Student: The target is a DUF3304 domain-containing protein from Klebsiella oxytoca.

Target sequence: VAANLLGYNHMAGTNINWFSVNGYRGHAGGFTCCISLPEKWRPNMQVAVEWEVNPNPFPKDLPHFDDPNYEHYMEKYKATFRQYKAVATIPEYEDSCGLQVHFLPCQQIKVTATCHGPTHPDHPIKEPFDLPEPAQCPPETP

Starting minibinder: GPVVEEASVKFEGREPETVELSEEEKEELSKLARELDFDKLKELLRRLIREKISGVRNGQEAKVLLRTSDGRNAVFFLEFLN

Predicted starting complex, target first:
């Protein structure tokens, strides 16, 4: 069935430039119609998620479009972005209005298929919005 | 916190264009920026650009610069996918 693809950024001060699920691009901030989900959930449904993080959306030194050095500064600024990818398992769903990707500090993601908005009491992802990035992230473990 | 004074959008192959903002729209953008709600800020920017800039089509990408009252340019990369 067709489902909306939604991205929710839980991080303060950090922006998601773009993301994709199995190569299908989504908006962080809004929705995209549509990705294909099986009508019935099955165990071990996995998706590949890629995303790009801008850790500083308010840089001090980025000139405006008309500056002759704009492209040079933009290239330097883009070099501060970080790209990540992960495989995520879609939890059980009964009726899906959308596949949601939730972006959390320290390069974590959670994925859910649900008709609930993220503030609904039955929404399975409970982390609040506006989370600070910690000064040091825990090491990844397999 | 940041006060948005101006928005400009650059589509590939086009000259940069000013997005005309009412005082209410500047305040709404400023509020979202102060709250660090970049998801809603980008959603608002996409809506304003579709309303005010001609020729926006699905599949296009743009850079948006928001000039703030302290003279900085915040940047957002937008895809228009719907």

Tutor: Every structure and binding outcome here comes from prediction, not measurement.

Student: The first trial is D39N. The binder's Asp39 hydrogen-bonds to the backbone of target Asn9 and rests against Gly29. What does the amide do?

Tutor: Predicted binding is greatly reduced, so the starting design remains the running best. The complex can't be modelled reliably, leaving no new contacts to inspect. Since the two side chains are similar in size, the negative charge probably matters.

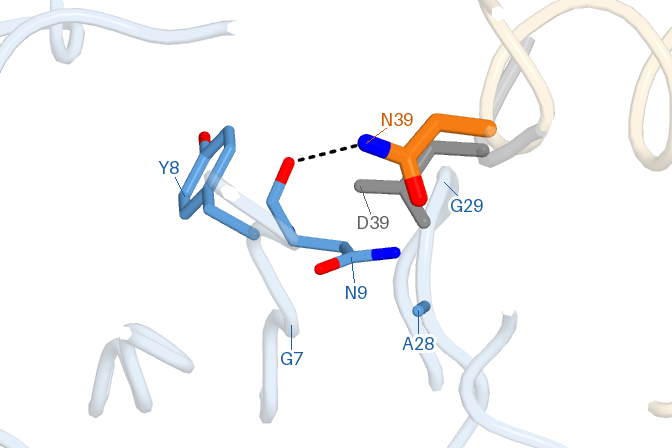
D39N, with the old side chain in gray, the new one in orange, and target residues including Asn9 and Gly29 in blue. Each close-up shows one of several predicted models, with close polar atoms joined by dashes; the text counts only contacts that most of the models share.

Student: What about F80K? Phe80, in the binder's fourth strand, only grazes target His27.

Tutor: The modelled interaction gets much weaker. Lys80 reaches target Thr32 and hydrogen-bonds to the backbone of Arg25, but binder Val75 loses its backbone bond to target Pro57. The aromatic ring may help hold this strand in position.

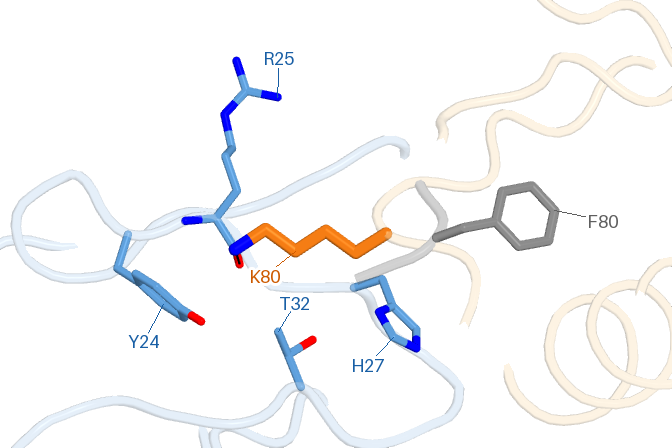
F80K beside target Arg25, His27 and Thr32.

Student: K10S shortens a lysine in the binder's first strand that lies against target Phe65. How does it fare?

Tutor: Predicted binding drops sharply. Ser10 still meets Phe65, while binder Lys42 loses a hydrogen bond to target Ala28. These small shifts don't explain so large a loss.

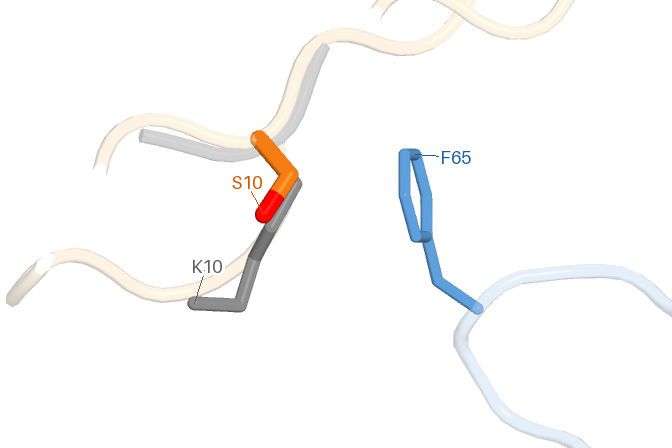
K10S next to target Phe65.

Student: The next trial pairs L36Q with V75I. The binder's loop residue Leu36 touches target Ala12. Its fourth-strand Val75 sits against target Leu62 and Tyr77 and shares a backbone hydrogen bond with Pro57.

Tutor: The modelled interaction gets stronger, and both swaps enter the running best. Gln36 only skims target Ala12, Gly13 and Asp130. Ile75 keeps the valine's contacts and adds target Met74. Its extra carbon may fill that hydrophobic patch better, though neither swap can be credited alone.

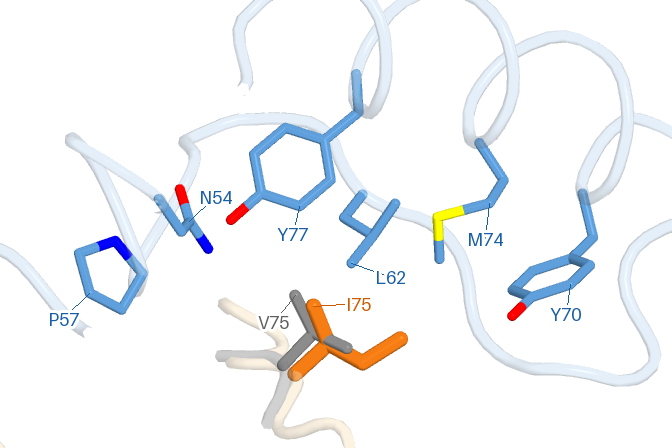
V75I among target Pro57, Leu62, Met74 and Tyr77.

Student: And S22T, in a binder loop with no lasting contact with the target?

Tutor: Predicted binding is essentially unchanged, and the running best keeps serine. Thr22 makes no steady contact either, so its added methyl presumably has nothing to offer the interface.

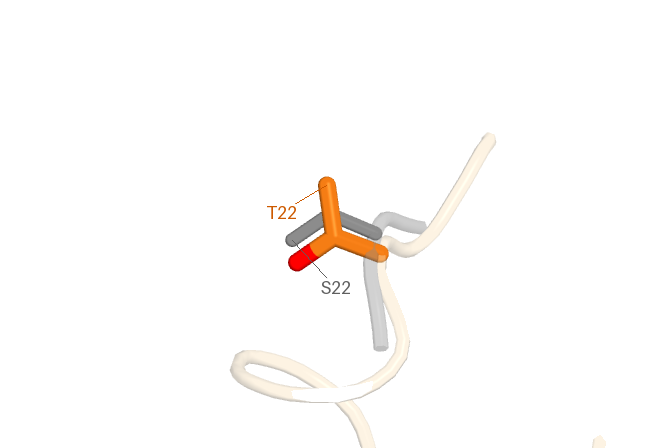
S22T, with no target residue near enough to be drawn.

Student: A33L enlarges a residue in the binder's first helix that just brushes target Phe58. What happens?

Tutor: Predicted binding is improved, and Leu33 joins the running best. It settles against Phe58, as does binder Arg72, although binder Phe38 loses touch with that ring. Leucine likely spans a gap that alanine is too short to fill, covering more of the nonpolar surface.

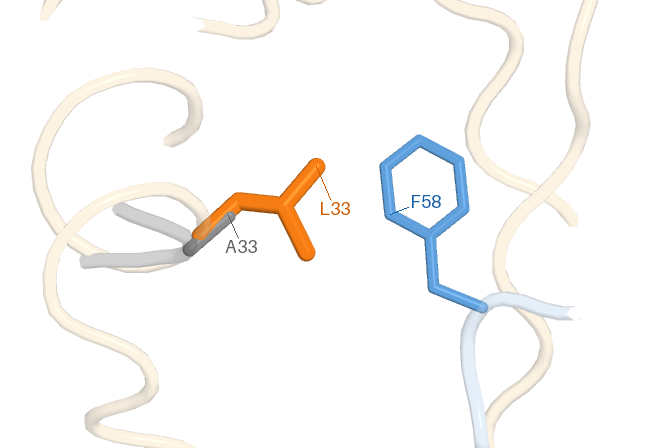
A33L beside target Phe58.

Student: Now V9W comes with L65S. Binder Val9 lightly touches target Phe65, while Leu65, in the binder's third strand, nestles against target Leu62, His64 and Phe65.

Tutor: Together they make the modelled interaction far weaker. Trp9 still hardly reaches Phe65, and Ser65 retains only that ring as a partner. Binder Ile75 also loses its backbone bond to target Pro57. Lost hydrophobic packing is a plausible cause, but the bulky tryptophan could contribute.

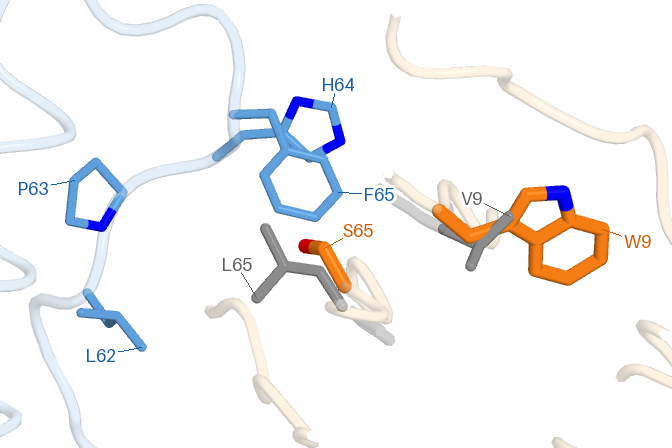
L65S and V9W near target Leu62, His64 and Phe65.

Student: What of P16R with K42Y? The binder's loop residue Pro16 touches target Phe65. Lys42, in its second helix, hydrogen-bonds to target Asn15 and the backbones of Ile16 and Ala28.

Tutor: There is a large reduction in predicted binding. Arg16 keeps the Phe65 contact and gains a salt bridge to target Asp66, while Tyr42 bonds to Asn15 and Ile16 but not Ala28. Lysine's ammonium group may serve several acceptors better than a hydroxyl can, though losing proline might also loosen the loop.

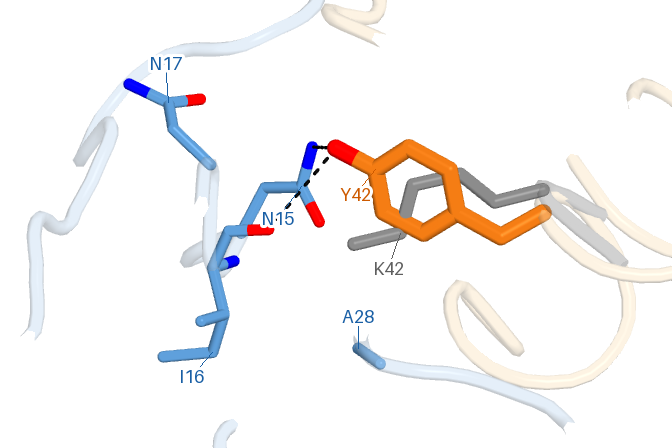
K42Y with target Asn15, Ile16 and Ala28.

Student: A74Y puts a ring on the binder's fourth strand, where alanine already contacts target Phe58. What is the result?

Tutor: The modelled interaction weakens greatly. Tyr74 still meets Phe58, but the binder's Pro2 and Thr68 lose that contact as its Gln36 and Phe38 gain it. The rearrangement suggests crowding at a site that suits a small side chain.

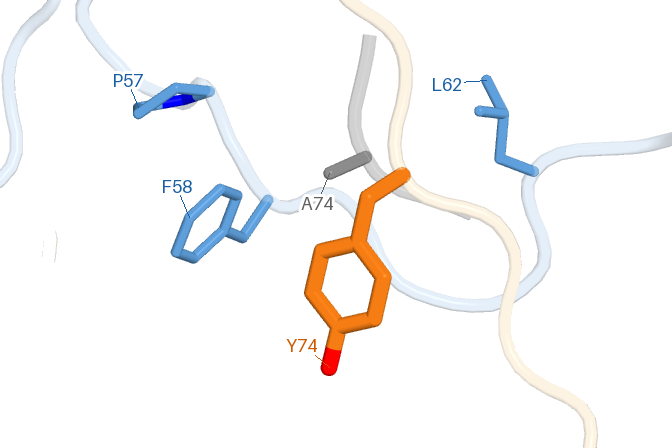
A74Y near target Pro57, Phe58 and Leu62.

Student: How about L81T? Near the binder's C-terminus, Leu81 lies across target Arg25, Gly26, His27 and Thr32, and its backbone hydrogen-bonds to His27.

Tutor: Predicted binding is reduced. Of those partners, Thr81 keeps only Thr32. Threonine seems too short to cover the patch, and a new salt bridge from binder Glu61 to target Arg25 evidently doesn't compensate.

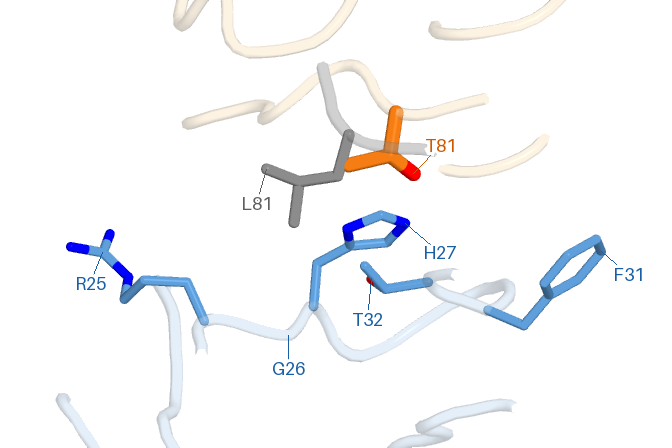
L81T with target Arg25, Gly26, His27 and Thr32.

Student: Another trial combines L65I and N82S. Binder Leu65 contacts target Leu62, His64 and Phe65, and the binder's terminal Asn82 pairs backbones with target Cys33.

Tutor: The modelled interaction stays about as strong, and neither swap is kept. Ile65 preserves the leucine's partners, while Ser82 retains the pairing and adds a hydrogen bond to the Cys33 backbone. Both apparently do the old jobs, one through similar hydrophobic bulk and the other through its main chain.

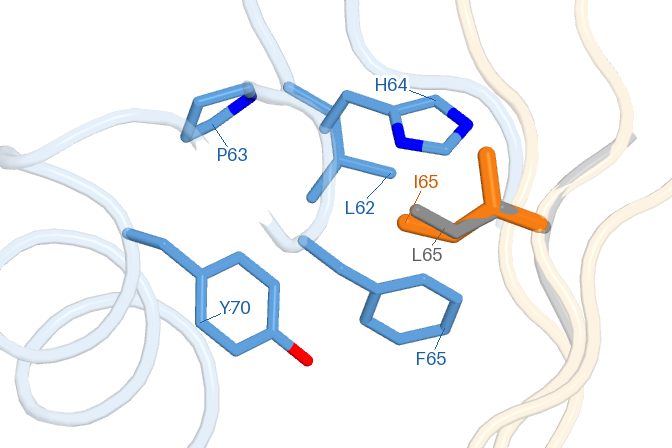
L65I beside target Leu62, His64 and Phe65.

Student: F76A removes a ring from the binder's fourth strand that leans on target Asn15. What follows?

Tutor: Predicted binding falls. Ala76 has no persistent target contact, and the binder's Phe38 and Lys42 lose their links to target Thr14 and Ala28, respectively. The ring may both touch the target and brace the binder's second helix.

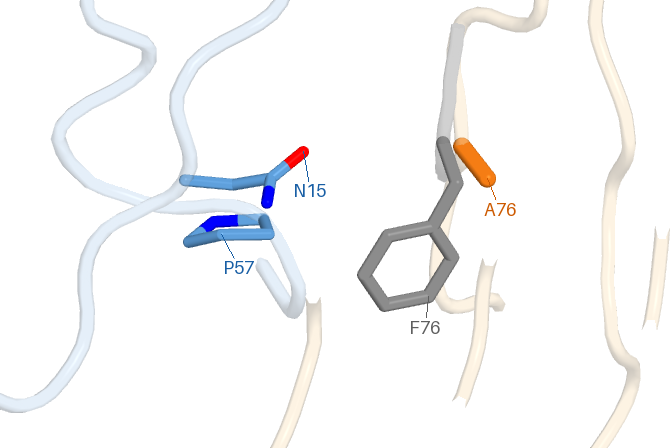
F76A near target Asn15 and Pro57.

Student: F80Y returns to the binder phenylalanine that grazes target His27. How does tyrosine compare?

Tutor: It leaves predicted binding about unchanged, so the running best retains Phe80. Tyr80 makes no steady target contact. Since tyrosine is tolerated and lysine isn't, the ring probably supports the binder's own structure.

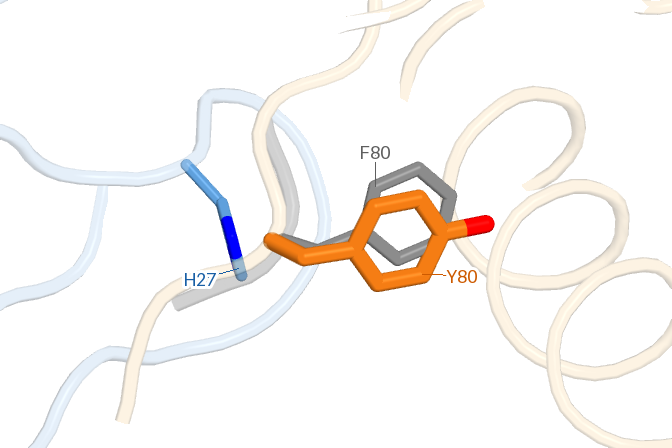
F80Y next to target His27.

Student: What about D39K plus K63Q? Binder Asp39 bonds to the backbone of target Asn9. Lys63, in the binder's third strand, touches target Phe65 and sits near the like-charged target Lys78.

Tutor: The modelled interaction becomes much weaker. Gln63 removes that charge pairing and hydrogen-bonds to target Tyr70. Lys39, however, rests on target Tyr8 and Gly29 without the Asn9 bond. Given D39N, losing aspartate is the likelier cause, though this trial doesn't separate the swaps.

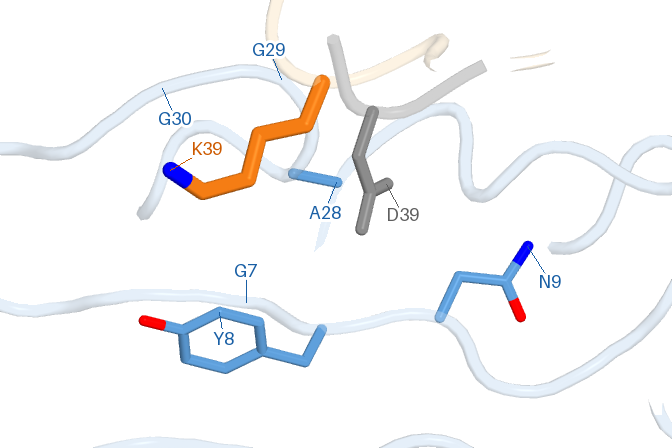
D39K among target Tyr8, Asn9 and Gly29.

Student: Next come E6A and F80N. Glu6, in the binder's first strand, has no regular target partner, and binder Phe80 has just its glancing contact with target His27.

Tutor: This pair reduces predicted binding. Ala6 finds no partner either, and Asn80 only brushes target Arg25, His27 and Thr32. Binder Phe77 loses contact with target Met74 and Lys78. That fits a supporting role for the ring at position 80, but E6A may share the responsibility.

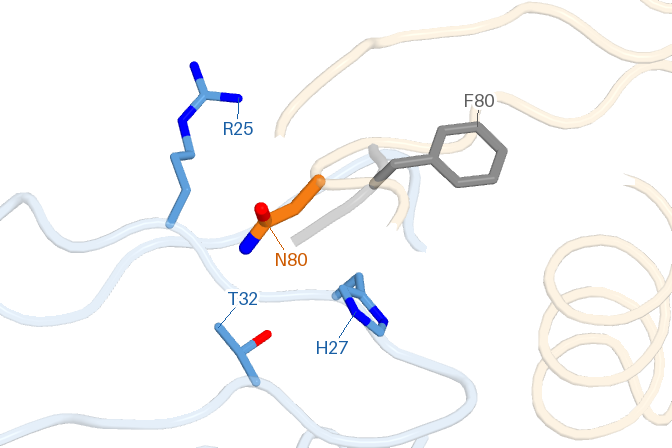
F80N near target Arg25, His27 and Thr32.

Student: L65R places a charge where the binder's leucine meets target Leu62, His64 and Phe65. What do the predictions say?

Tutor: They show a far weaker interaction. Arg65 stays against His64 and Phe65 and even hydrogen-bonds to His64, but it loses Leu62. One new bond probably can't pay for putting a charge into a largely nonpolar patch.

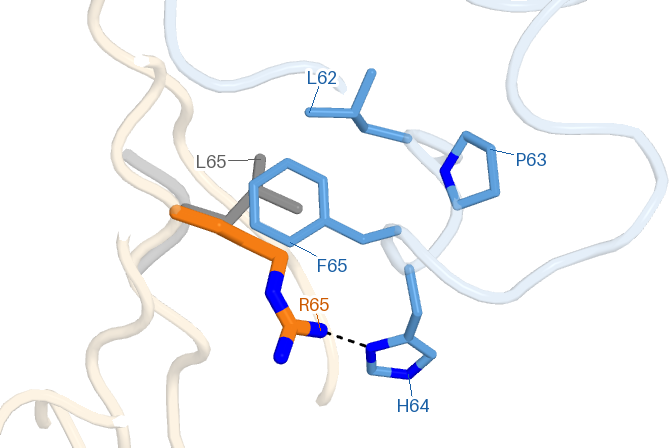
L65R with target Leu62, His64 and Phe65.

Student: And D39R with L81A? Binder Asp39 engages target Asn9 and Gly29, while binder Leu81 covers target Arg25, Gly26, His27 and Thr32.

Tutor: Predicted binding is heavily reduced. Arg39 lies against target Tyr8 and Gly29 with no bond to Asn9, and Ala81 scarcely reaches target His27 and Phe31. Both positions are sensitive to single swaps, so both losses may count.

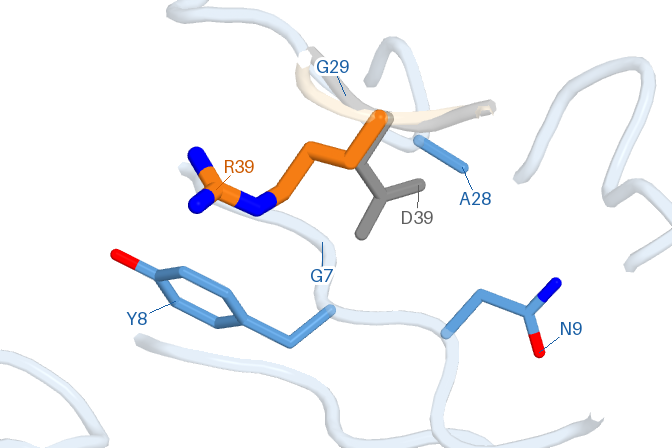
D39R beside target Tyr8, Asn9 and Gly29.

Student: What happens with L33A and R57V? Binder Leu33 rests on target Phe58, and Arg57 sits in a binder loop without stable target contacts.

Tutor: The modelled interaction gets far weaker. Ala33 still touches Phe58, but binder Arg72 no longer does, and binder Ile75 loses its backbone bond to target Pro57. Undoing A33L plausibly explains part of the drop, while the contacts don't reveal what R57V contributes.

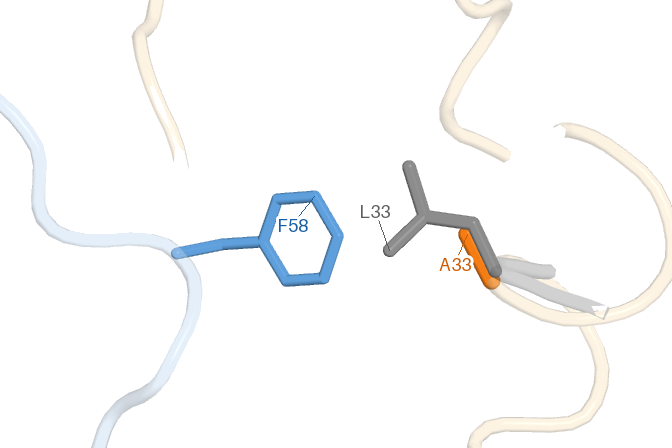
L33A next to target Phe58.

Student: Which design comes out best overall?

Tutor: The one carrying A33L, L36Q and V75I. Its predicted binding is greatly improved over the start, and its interface is modelled with confidence.

Final sequence: GPVVEEASVKFEGREPETVELSEEEKEELSKLLREQDFDKLKELLRRLIREKISGVRNGQEAKVLLRTSDGRNAIFFLEFLN

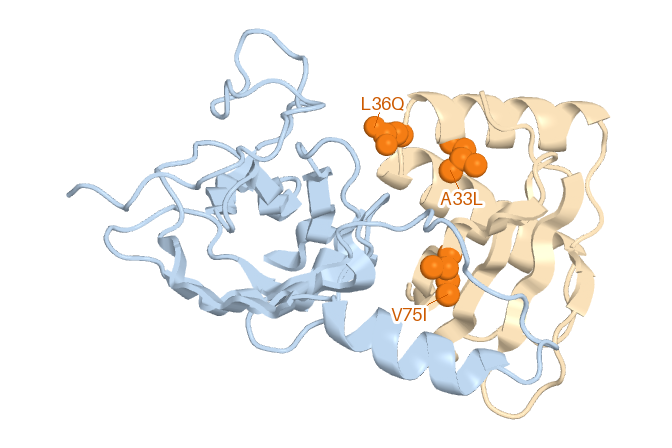
The final complex, with the target in pale blue, the binder in pale orange, and side chains that differ from the start as orange spheres.

Student: So what does this target want from a binder?

Tutor: The predictions favor well-fitted hydrophobic side chains around the target loop from Pro57 to Phe65. On the binder, that means leucine at 33 and a small alanine at 74 beside target Phe58, with leucine or isoleucine at 65. Binder Ile75, favored together with Gln36, pairs backbones with target Pro57 and reaches the helix bearing Met74 and Tyr77.

Elsewhere, they favor binder Asp39 at the backbone of target Asn9, binder Phe76 and probably Lys42 at target Asn15, and binder Leu81 across target Arg25 to His27. They also favor keeping the binder's Lys10 and an aromatic ring at 80, though direct contacts explain little there.

The swaps to avoid are those that remove the acid at 39, put a polar or charged group at 65, crowd 74, or shrink 33, 76 or 81. A new hydrogen bond or salt bridge is no assurance of stronger predicted binding when existing packing or backbone bonds are lost.